# Shaping a helical minibinder against a YopX domain protein

The binder covered a patch of strands and adjoining loops on a YopX protein domain-containing protein from Pseudoalteromonas. This surface offered aromatic side chains to pack against, exposed backbone groups for hydrogen bonding, and several acidic residues.

Target sequence: MKLIGTFQIQDWQEAPDFSLGKHITFKTAQIKQVYTGDLHGQSWVKYQLVYDESGNAQFNGVEFIDGIFKDTVCKLTLMHTGKFVDGIASSQFTVIACEPFTQLKNTNGKFTSASEGKAQYQIGE

Starting minibinder, 65 residues: MIELSEIPPGDLARIRFLVDQFSPYYEGMSDEEKRAFAEKQAENNGFKAENWKAVLADYLAKQAQ

Computed backbone of the complex, before any changes:
């Protein structure tokens, strides 16, 4: 079972953070997104990020998706491990909860950002 | 308006990313609304508004090409 489509940032807010000298900056982010494609709905994301002085980052965090798949409410929790490199955000994630489609639990997925605010997602195998 | 070379490279990269990610909303905005949006987004994300506005202007100019 594989879900594919796009999502788009609706809101992005980074909390005040600290720096370790001028080389490393820690941030946290709260993000709201809109899903289209196989999933239609909204998600809420919390990331923690480590930025270098070039603006590249490593991040991890969790996402909750409240969506609809084929007229059925579909709620997912994802655990992200990702990076921001050369202007592209990407993640490989695990589905840590999914209802009612429990066969998605413990499967993997990914996203890659694209221009004009669209990111491509794949959830499941 | 400042030159993009005056912006710290890390800030430039992050602002460019966010400017592009919010770009679907620009079509519905006047020039004044775009500037106000830039000020709000810079504040929300801890960047200087002048830097964000310069990156936005560059982005919009390149879209027009």
């Amino acid at each position: 079972m594989k879900l594919i489509g796009t999502f788009q940032i609706q809101d992005w807010q980074e909390a005040p953070d600290f720096s370790l000298g001028k080389h490393i900056t820690f941030k946290t982010a709260q993000i709201k997104q809109v899903y289209t494609g196989d999933l239609h709905g909204q998600s809420w994301v919390k990331y923690q990020l480590v930025y270098d002085e070039s603006g590249n980052a490593q991040f991890n965090g969790v996402e909750f998706i409240d969506g609809i798949f084929k007229d059925t409410v579909c709620k997912l929790t994802l655990m992200h491990t990702g990076k921001f490199v050369d202007g592209i955000a990407s993640s490989q994630f695990t589905v840590i909860a999914c209802e009612p489609f429990t066969q998605l639990k413990n499967t993997n997925g990914k996203f890659t950002s694209a221009s004009e605010g669209k990111a491509q997602y794949q959830i499941g195998e | 308006m400042i030159e993009l070379s005056e912006i710290p490279p890390g800030d430039l990269a992050r602002i460019r990313f966010l400017v592009d990610q919010f770009s679907p909303y620009y079509e519905g905005m006047s020039d004044e609304e775009k500037r106000a949006f830039a000020e709000k987004q810079a504040e929300n994300n801890g960047f200087k508004a002048e830097n964000w506005k310069a990156v936005l202007a560059d982005y919009l100019a390149k879209q027009a090409q």

Helix 1 of the binder lay across target I9, W12, Y51 and F84 and reached the loop from A114 to G117. Helix 2 met the target strand from W12 to E14. Each mutant was made from the working design, the best one so far, and compared with it. All structures, and every gain or loss described here, were computational estimates rather than measurements.

## 1. R14E and P24Y

The helix 1 swaps R14E and P24Y were together predicted to be damaging. Binder R14 had rested on target Y51, close to the like charge of K27, while binder P24 lay against target Q8 and E116. The mutant could not be placed reliably on the target. Any relief from repulsion with K27 was apparently outweighed, though neither swap could be blamed alone.

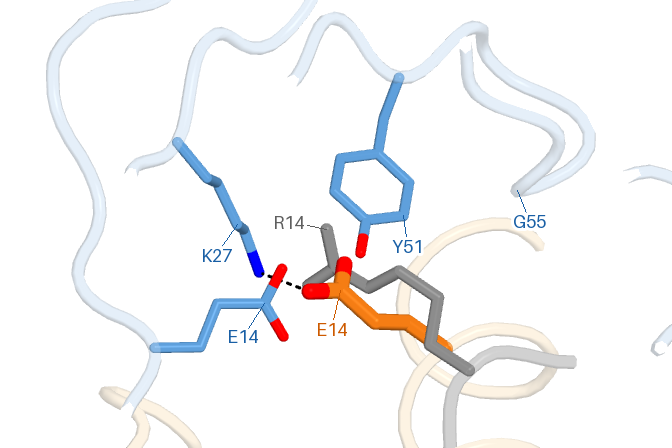
The R14E swap, with the old side chain in gray, the new one in orange, and target E14, K27, Y51 and G55 in blue. These views use one predicted model apiece and draw its polar contacts as dashes; the description keeps to bonds found in a majority of the models.

## 2. D20Q

With D20Q in helix 1, the mutant ranked lower. The aspartate had fitted against the target loop, touching S115 and hydrogen bonding to the backbone of E116, while its own backbone bonded to that of G117. No dependable binding geometry emerged with glutamine, whose longer, neutral side chain may have been a poor match for this close fit.

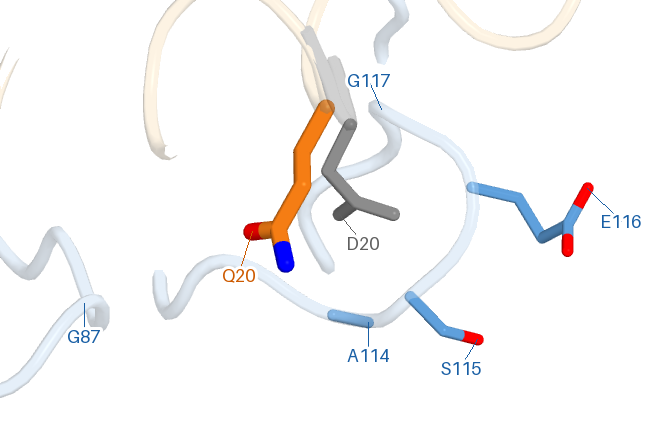
Binder swap D20Q beside target G87 and the loop from A114 to G117.

## 3. Q21M and F22M

Pairing Q21M with F22M in helix 1 was computed to be unfavorable. Binder Q21 had contacted target I9 and G117 and hydrogen bonded to the backbone of A114, and binder F22 had covered target I9, D11 and W12. Methionine supplies neither an amide nor a flat ring, and either loss could explain why the modelled complex became uncertain.

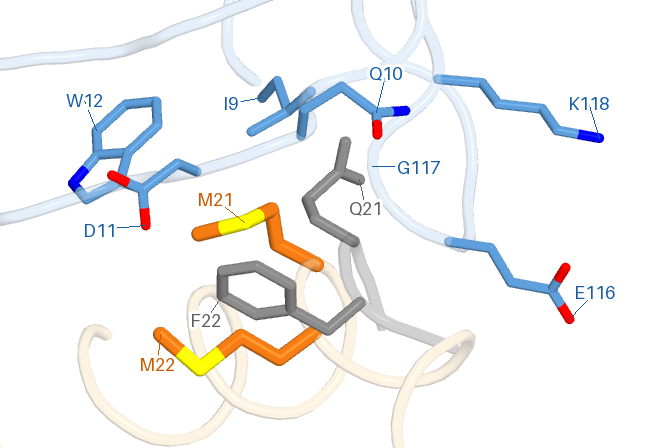
Binder swaps Q21M and F22M with target I9 to W12 and E116 to K118.

## 4. R14Y

For R14Y alone, the predicted effect was negative. Tyrosine removed the positive charge near target K27 and might in principle have stacked on target Y51, but the mutant found no convincing position. Arginine had now been replaced in two lower-ranked mutants, which suggested that its reach or charge was worth more than the nearby repulsion cost.

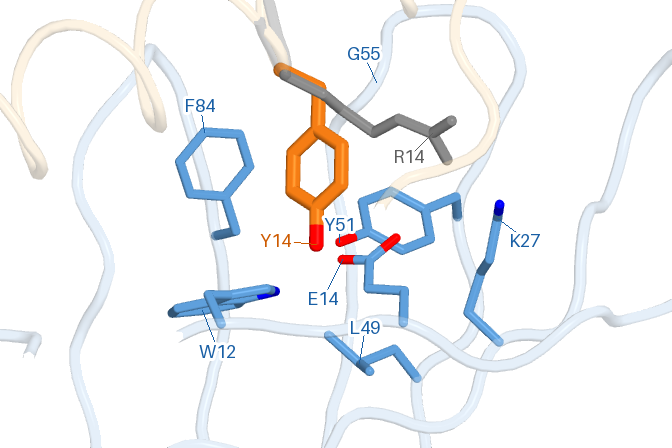
The R14Y mutant laid onto the earlier design's pose, near target W12, E14, K27, Y51 and F84.

## 5. F17M and F22R

The mutant carrying F17M and F22R in helix 1 ranked lower. Binder F17 had occupied a hydrophobic patch formed by target W12, F84 and A89, and binder F22 had also leaned on W12. Without these rings the binding mode was unresolved. Flexible side chains, one of them charged, probably covered the patch less well, although their separate effects were unknown.

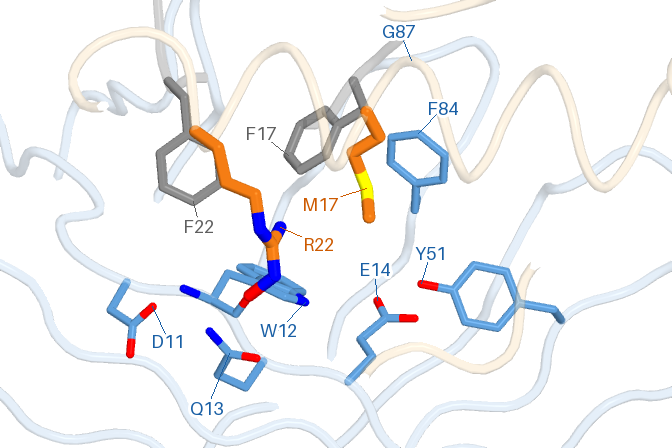
Binder swaps F17M and F22R among target residues including D11, W12, Y51 and F84.

## 6. S23M

S23M, also in helix 1, was predicted to be damaging, so the starting sequence remained the working design. The serine had only grazed target E116 and G117, yet the methionine mutant lacked a trustworthy placement. Such light contact did not explain the result, though a larger side chain might have crowded the loop.

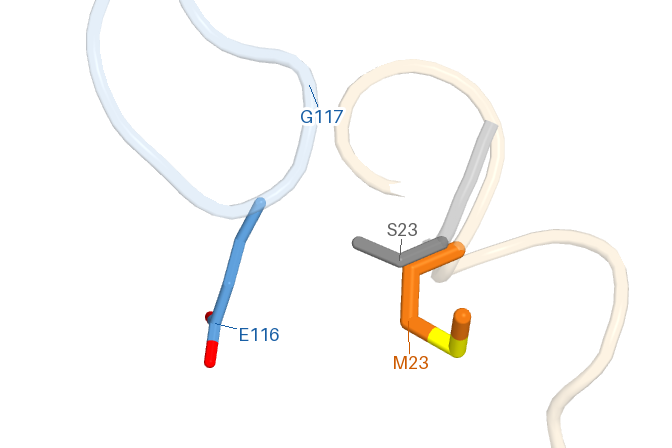
Binder swap S23M next to target E116 and G117.

## 7. Y25L and Q41H

Y25L in helix 1 and Q41H in helix 2 were together predicted to be strongly advantageous, and both entered the working design. Binder Y25 had hydrogen bonded to the backbone of target I9, whereas leucine packed against target Q10. Binder Q41 had scarcely reached target W12, whereas histidine formed a hydrogen bond with target D11.

Other contacts shifted too. Binder R14 gained a salt bridge to target E14 and contact with G55. Binder Q21 gained a backbone hydrogen bond to target Q8 but stopped packing against G117, and binder F17 lost its contact with target W12. The binder seemed to have settled into a better seat, for which neither swap could take sole credit.

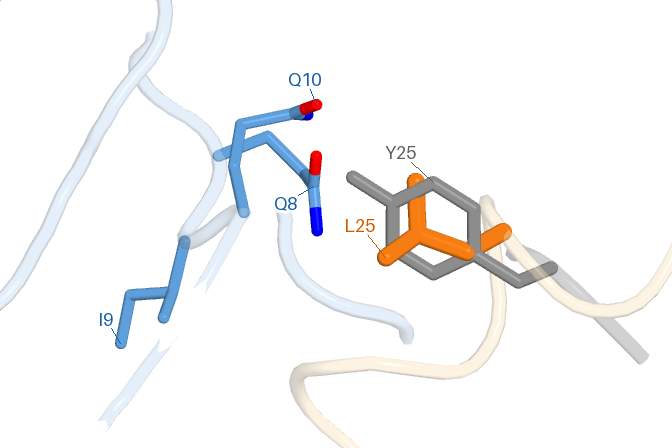
Binder swap Y25L alongside target Q8, I9 and Q10.

## 8. G10R and H41Q

Combining G10R in helix 1 with the reversal H41Q in helix 2 was computed to be highly unfavorable. Binder G10 had skimmed target E53, S54 and G55, and binder H41 had bonded to target D11. No reliable complex was obtained. Arginine may have been too bulky where glycine approached the target, so this mutant did not isolate the value of the histidine.

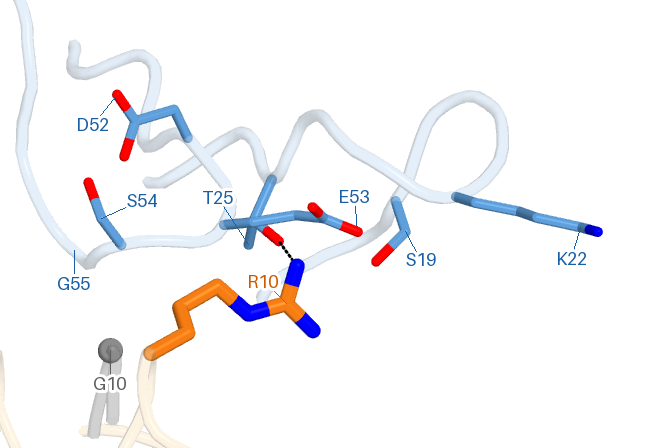
Binder swap G10R near target residues including D52, E53, S54 and G55.

## 9. F17L and K40I

F17L in helix 1, made with K40I in helix 2, ranked far lower. Binder F17 had nestled against target F84, A89 and S113, while binder K40 only brushed target D11. The mutant's position was uncertain. Leucine plausibly underfilled the space left by the ring, but losing a positive charge near the acidic strand may also have mattered.

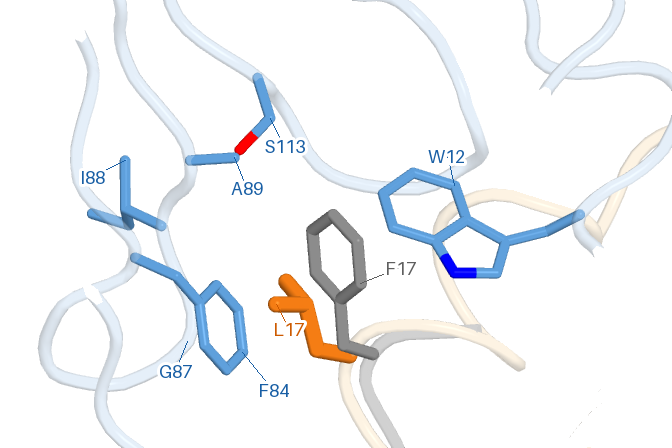
The F17L swap laid onto the earlier design's pose, with target W12, F84, A89 and S113.

## 10. L18V and Q63E

The predicted effect of L18V in helix 1 plus Q63E in helix 3 was strongly negative. Binder L18 had pressed on target W12, and binder Q63 had marginal contact with target E116. The shorter valine may have fallen short of the tryptophan or weakened the helix, and the new glutamate may have repelled E116. With no well-defined complex, these possibilities stayed open.

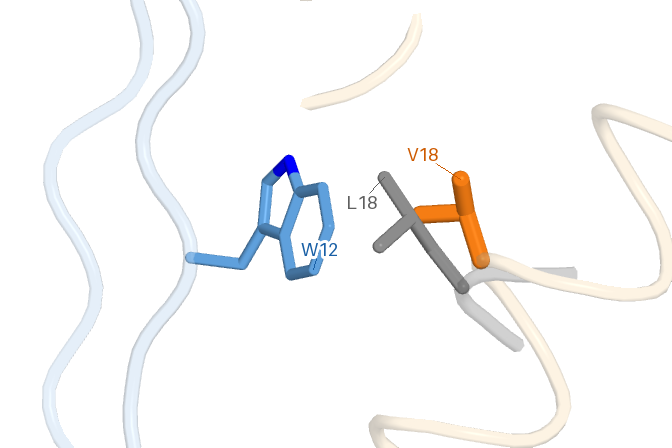
Binder swap L18V beside target W12.

## 11. G10L and F22L

Introducing leucines into helix 1 through G10L and F22L was predicted to be severely damaging. Binder G10 had sat at the edge of target E53 to G55, while binder F22 spanned the target strand from I9 to W12. The mutant had no settled orientation. Crowding at the former glycine, reduced coverage of the strand, or both could have been responsible.

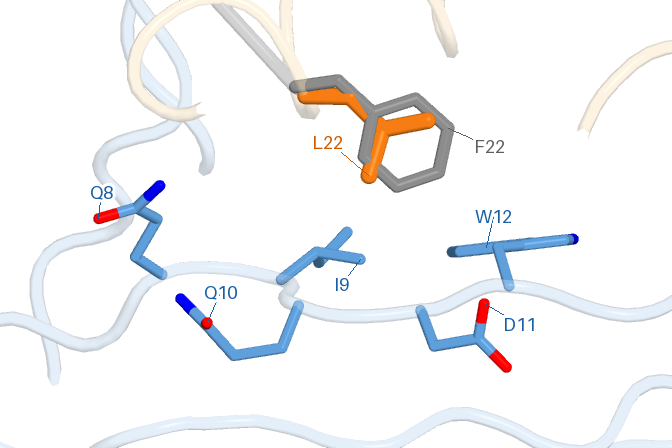
Binder swap F22L along the target stretch from Q8 to W12.

## 12. Q21L and N45H

With Q21L in helix 1 and N45H in helix 2, the mutant ranked much lower. Both original amides had hydrogen bonded to target backbone, Q21 at A114 and N45 at W12 and E14. Leucine has no side-chain group for such bonding, and histidine presents its polar atoms differently. Either change might account for the absence of a credible binding mode.

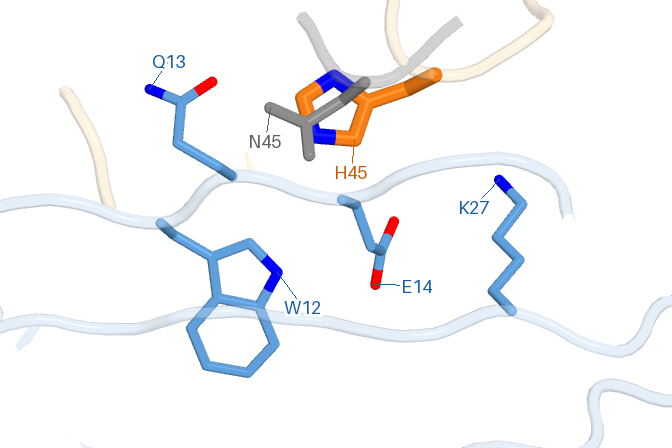
Binder swap N45H with target W12, Q13, E14 and K27.

## 13. N45K

On its own, N45K was computed to be very unfavorable. The asparagine had both packed against target W12 and E14 and bonded to their backbone. Lysine brought a charge complementary to this acidic strand, yet the mutant could not be positioned with confidence. The site appeared to depend more on the geometry of a short amide than on charge attraction.

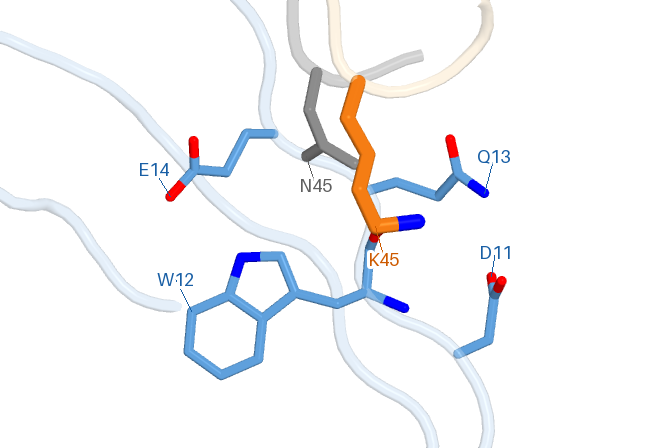
Binder swap N45K beside target D11, W12, Q13 and E14.

## 14. K34L

The helix 2 swap K34L was computed to be favorable and was carried into the working design. Neither lysine nor leucine made persistent contact with the target. Elsewhere, binder F17 regained target W12, while binder H41 lost its bond to target D11 and binder N45 stopped packing against target E14. The benefit was presumably indirect, perhaps through the binder's own helix packing, and the bond to D11 appeared dispensable.

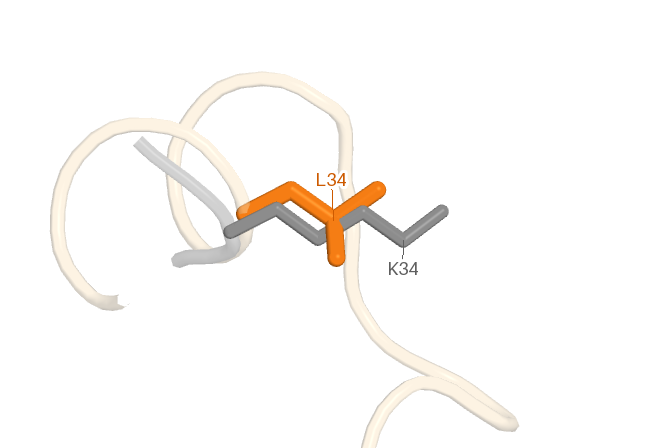
Binder swap K34L, with no target residue close enough to be drawn.

## 15. P24W and N45F

P24W in helix 1 together with N45F in helix 2 ranked far lower. Binder P24 had touched target Q8, E116 and G117; tryptophan kept Q8 and reached Q10 but left the loop. Phenylalanine at binder position 45 lay against target W12 and E14 without asparagine's hydrogen bonds to their backbone.

The salt bridge from binder R14 also disappeared, as did the backbone bonds from binder D20 to target G117 and from binder Q21 to target Q8. New contacts from binder Q21 to target G117 and from binder N44 to target W12 evidently did not compensate. Aromatic bulk seemed a poor substitute for the original polar network.

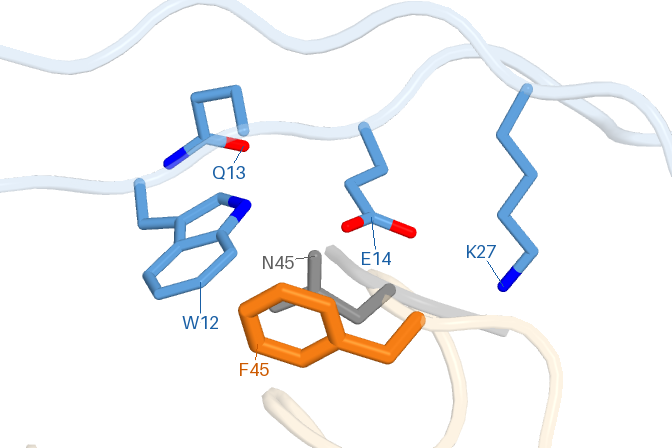
Binder swap N45F near target W12, Q13, E14 and K27.

## 16. A13V and N51A

For A13V in helix 1 with N51A in helix 3, the predicted effect was positive, and both swaps were kept. Binder A13 had made only glancing contact with target S54 and F84, whereas valine packed against the F84 ring. Binder position 51 had no lasting target contact before or after. Extended hydrophobic coverage was a plausible cause, although alanine might also have stabilized helix 3.

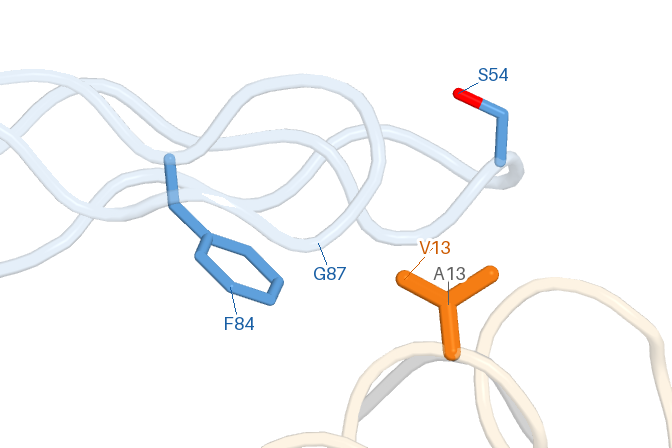
Binder swap A13V with target S54, F84 and G87.

## The final design and what the target favored

Mutant 16 was the best design overall. It carried A13V, Y25L, K34L, Q41H and N51A, ranked far higher than the start, and had a confidently predicted interface.

Final sequence: MIELSEIPPGDLVRIRFLVDQFSPLYEGMSDEELRAFAEKHAENNGFKAEAWKAVLADYLAKQAQ

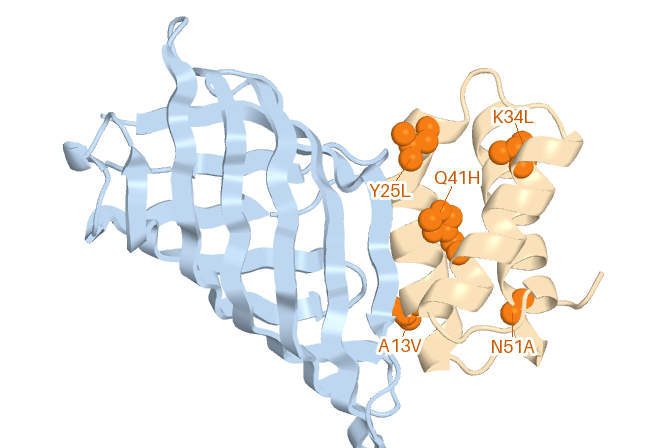
The whole final complex, with the target in pale blue, the binder in pale orange, and side chains that differ from the start as orange spheres.

The predictions favored a hydrophobic face on helix 1, with phenylalanine at binder position 17 against target W12, F84 and A89, leucine at 18 against W12, and phenylalanine at 22 along the strand from Q10 to W12. Modest aliphatic side chains suited the margins, with binder V13 on target F84 and binder L25 on target Q10, though each arrived with a second swap. Leucine at binder position 34 helped from outside the interface.

Around that face, they favored polar groups matched to the target's backbone: binder D20 and Q21 at the A114 to G117 loop, and binder N45 at W12 and E14. Arginine at binder position 14 was preferred for a site beside target Y51 and E14, despite nearby K27. Single swaps supported keeping binder R14, D20, the small S23 and especially N45, whereas the case for G10, F17, L18, Q21, F22 and P24 rested on paired swaps. On these predictions, the changes to avoid were trimming the central hydrophobic side chains, adding bulk at binder positions 10, 23 and 24, and trading hydrogen bonds with the target's backbone for size or charge.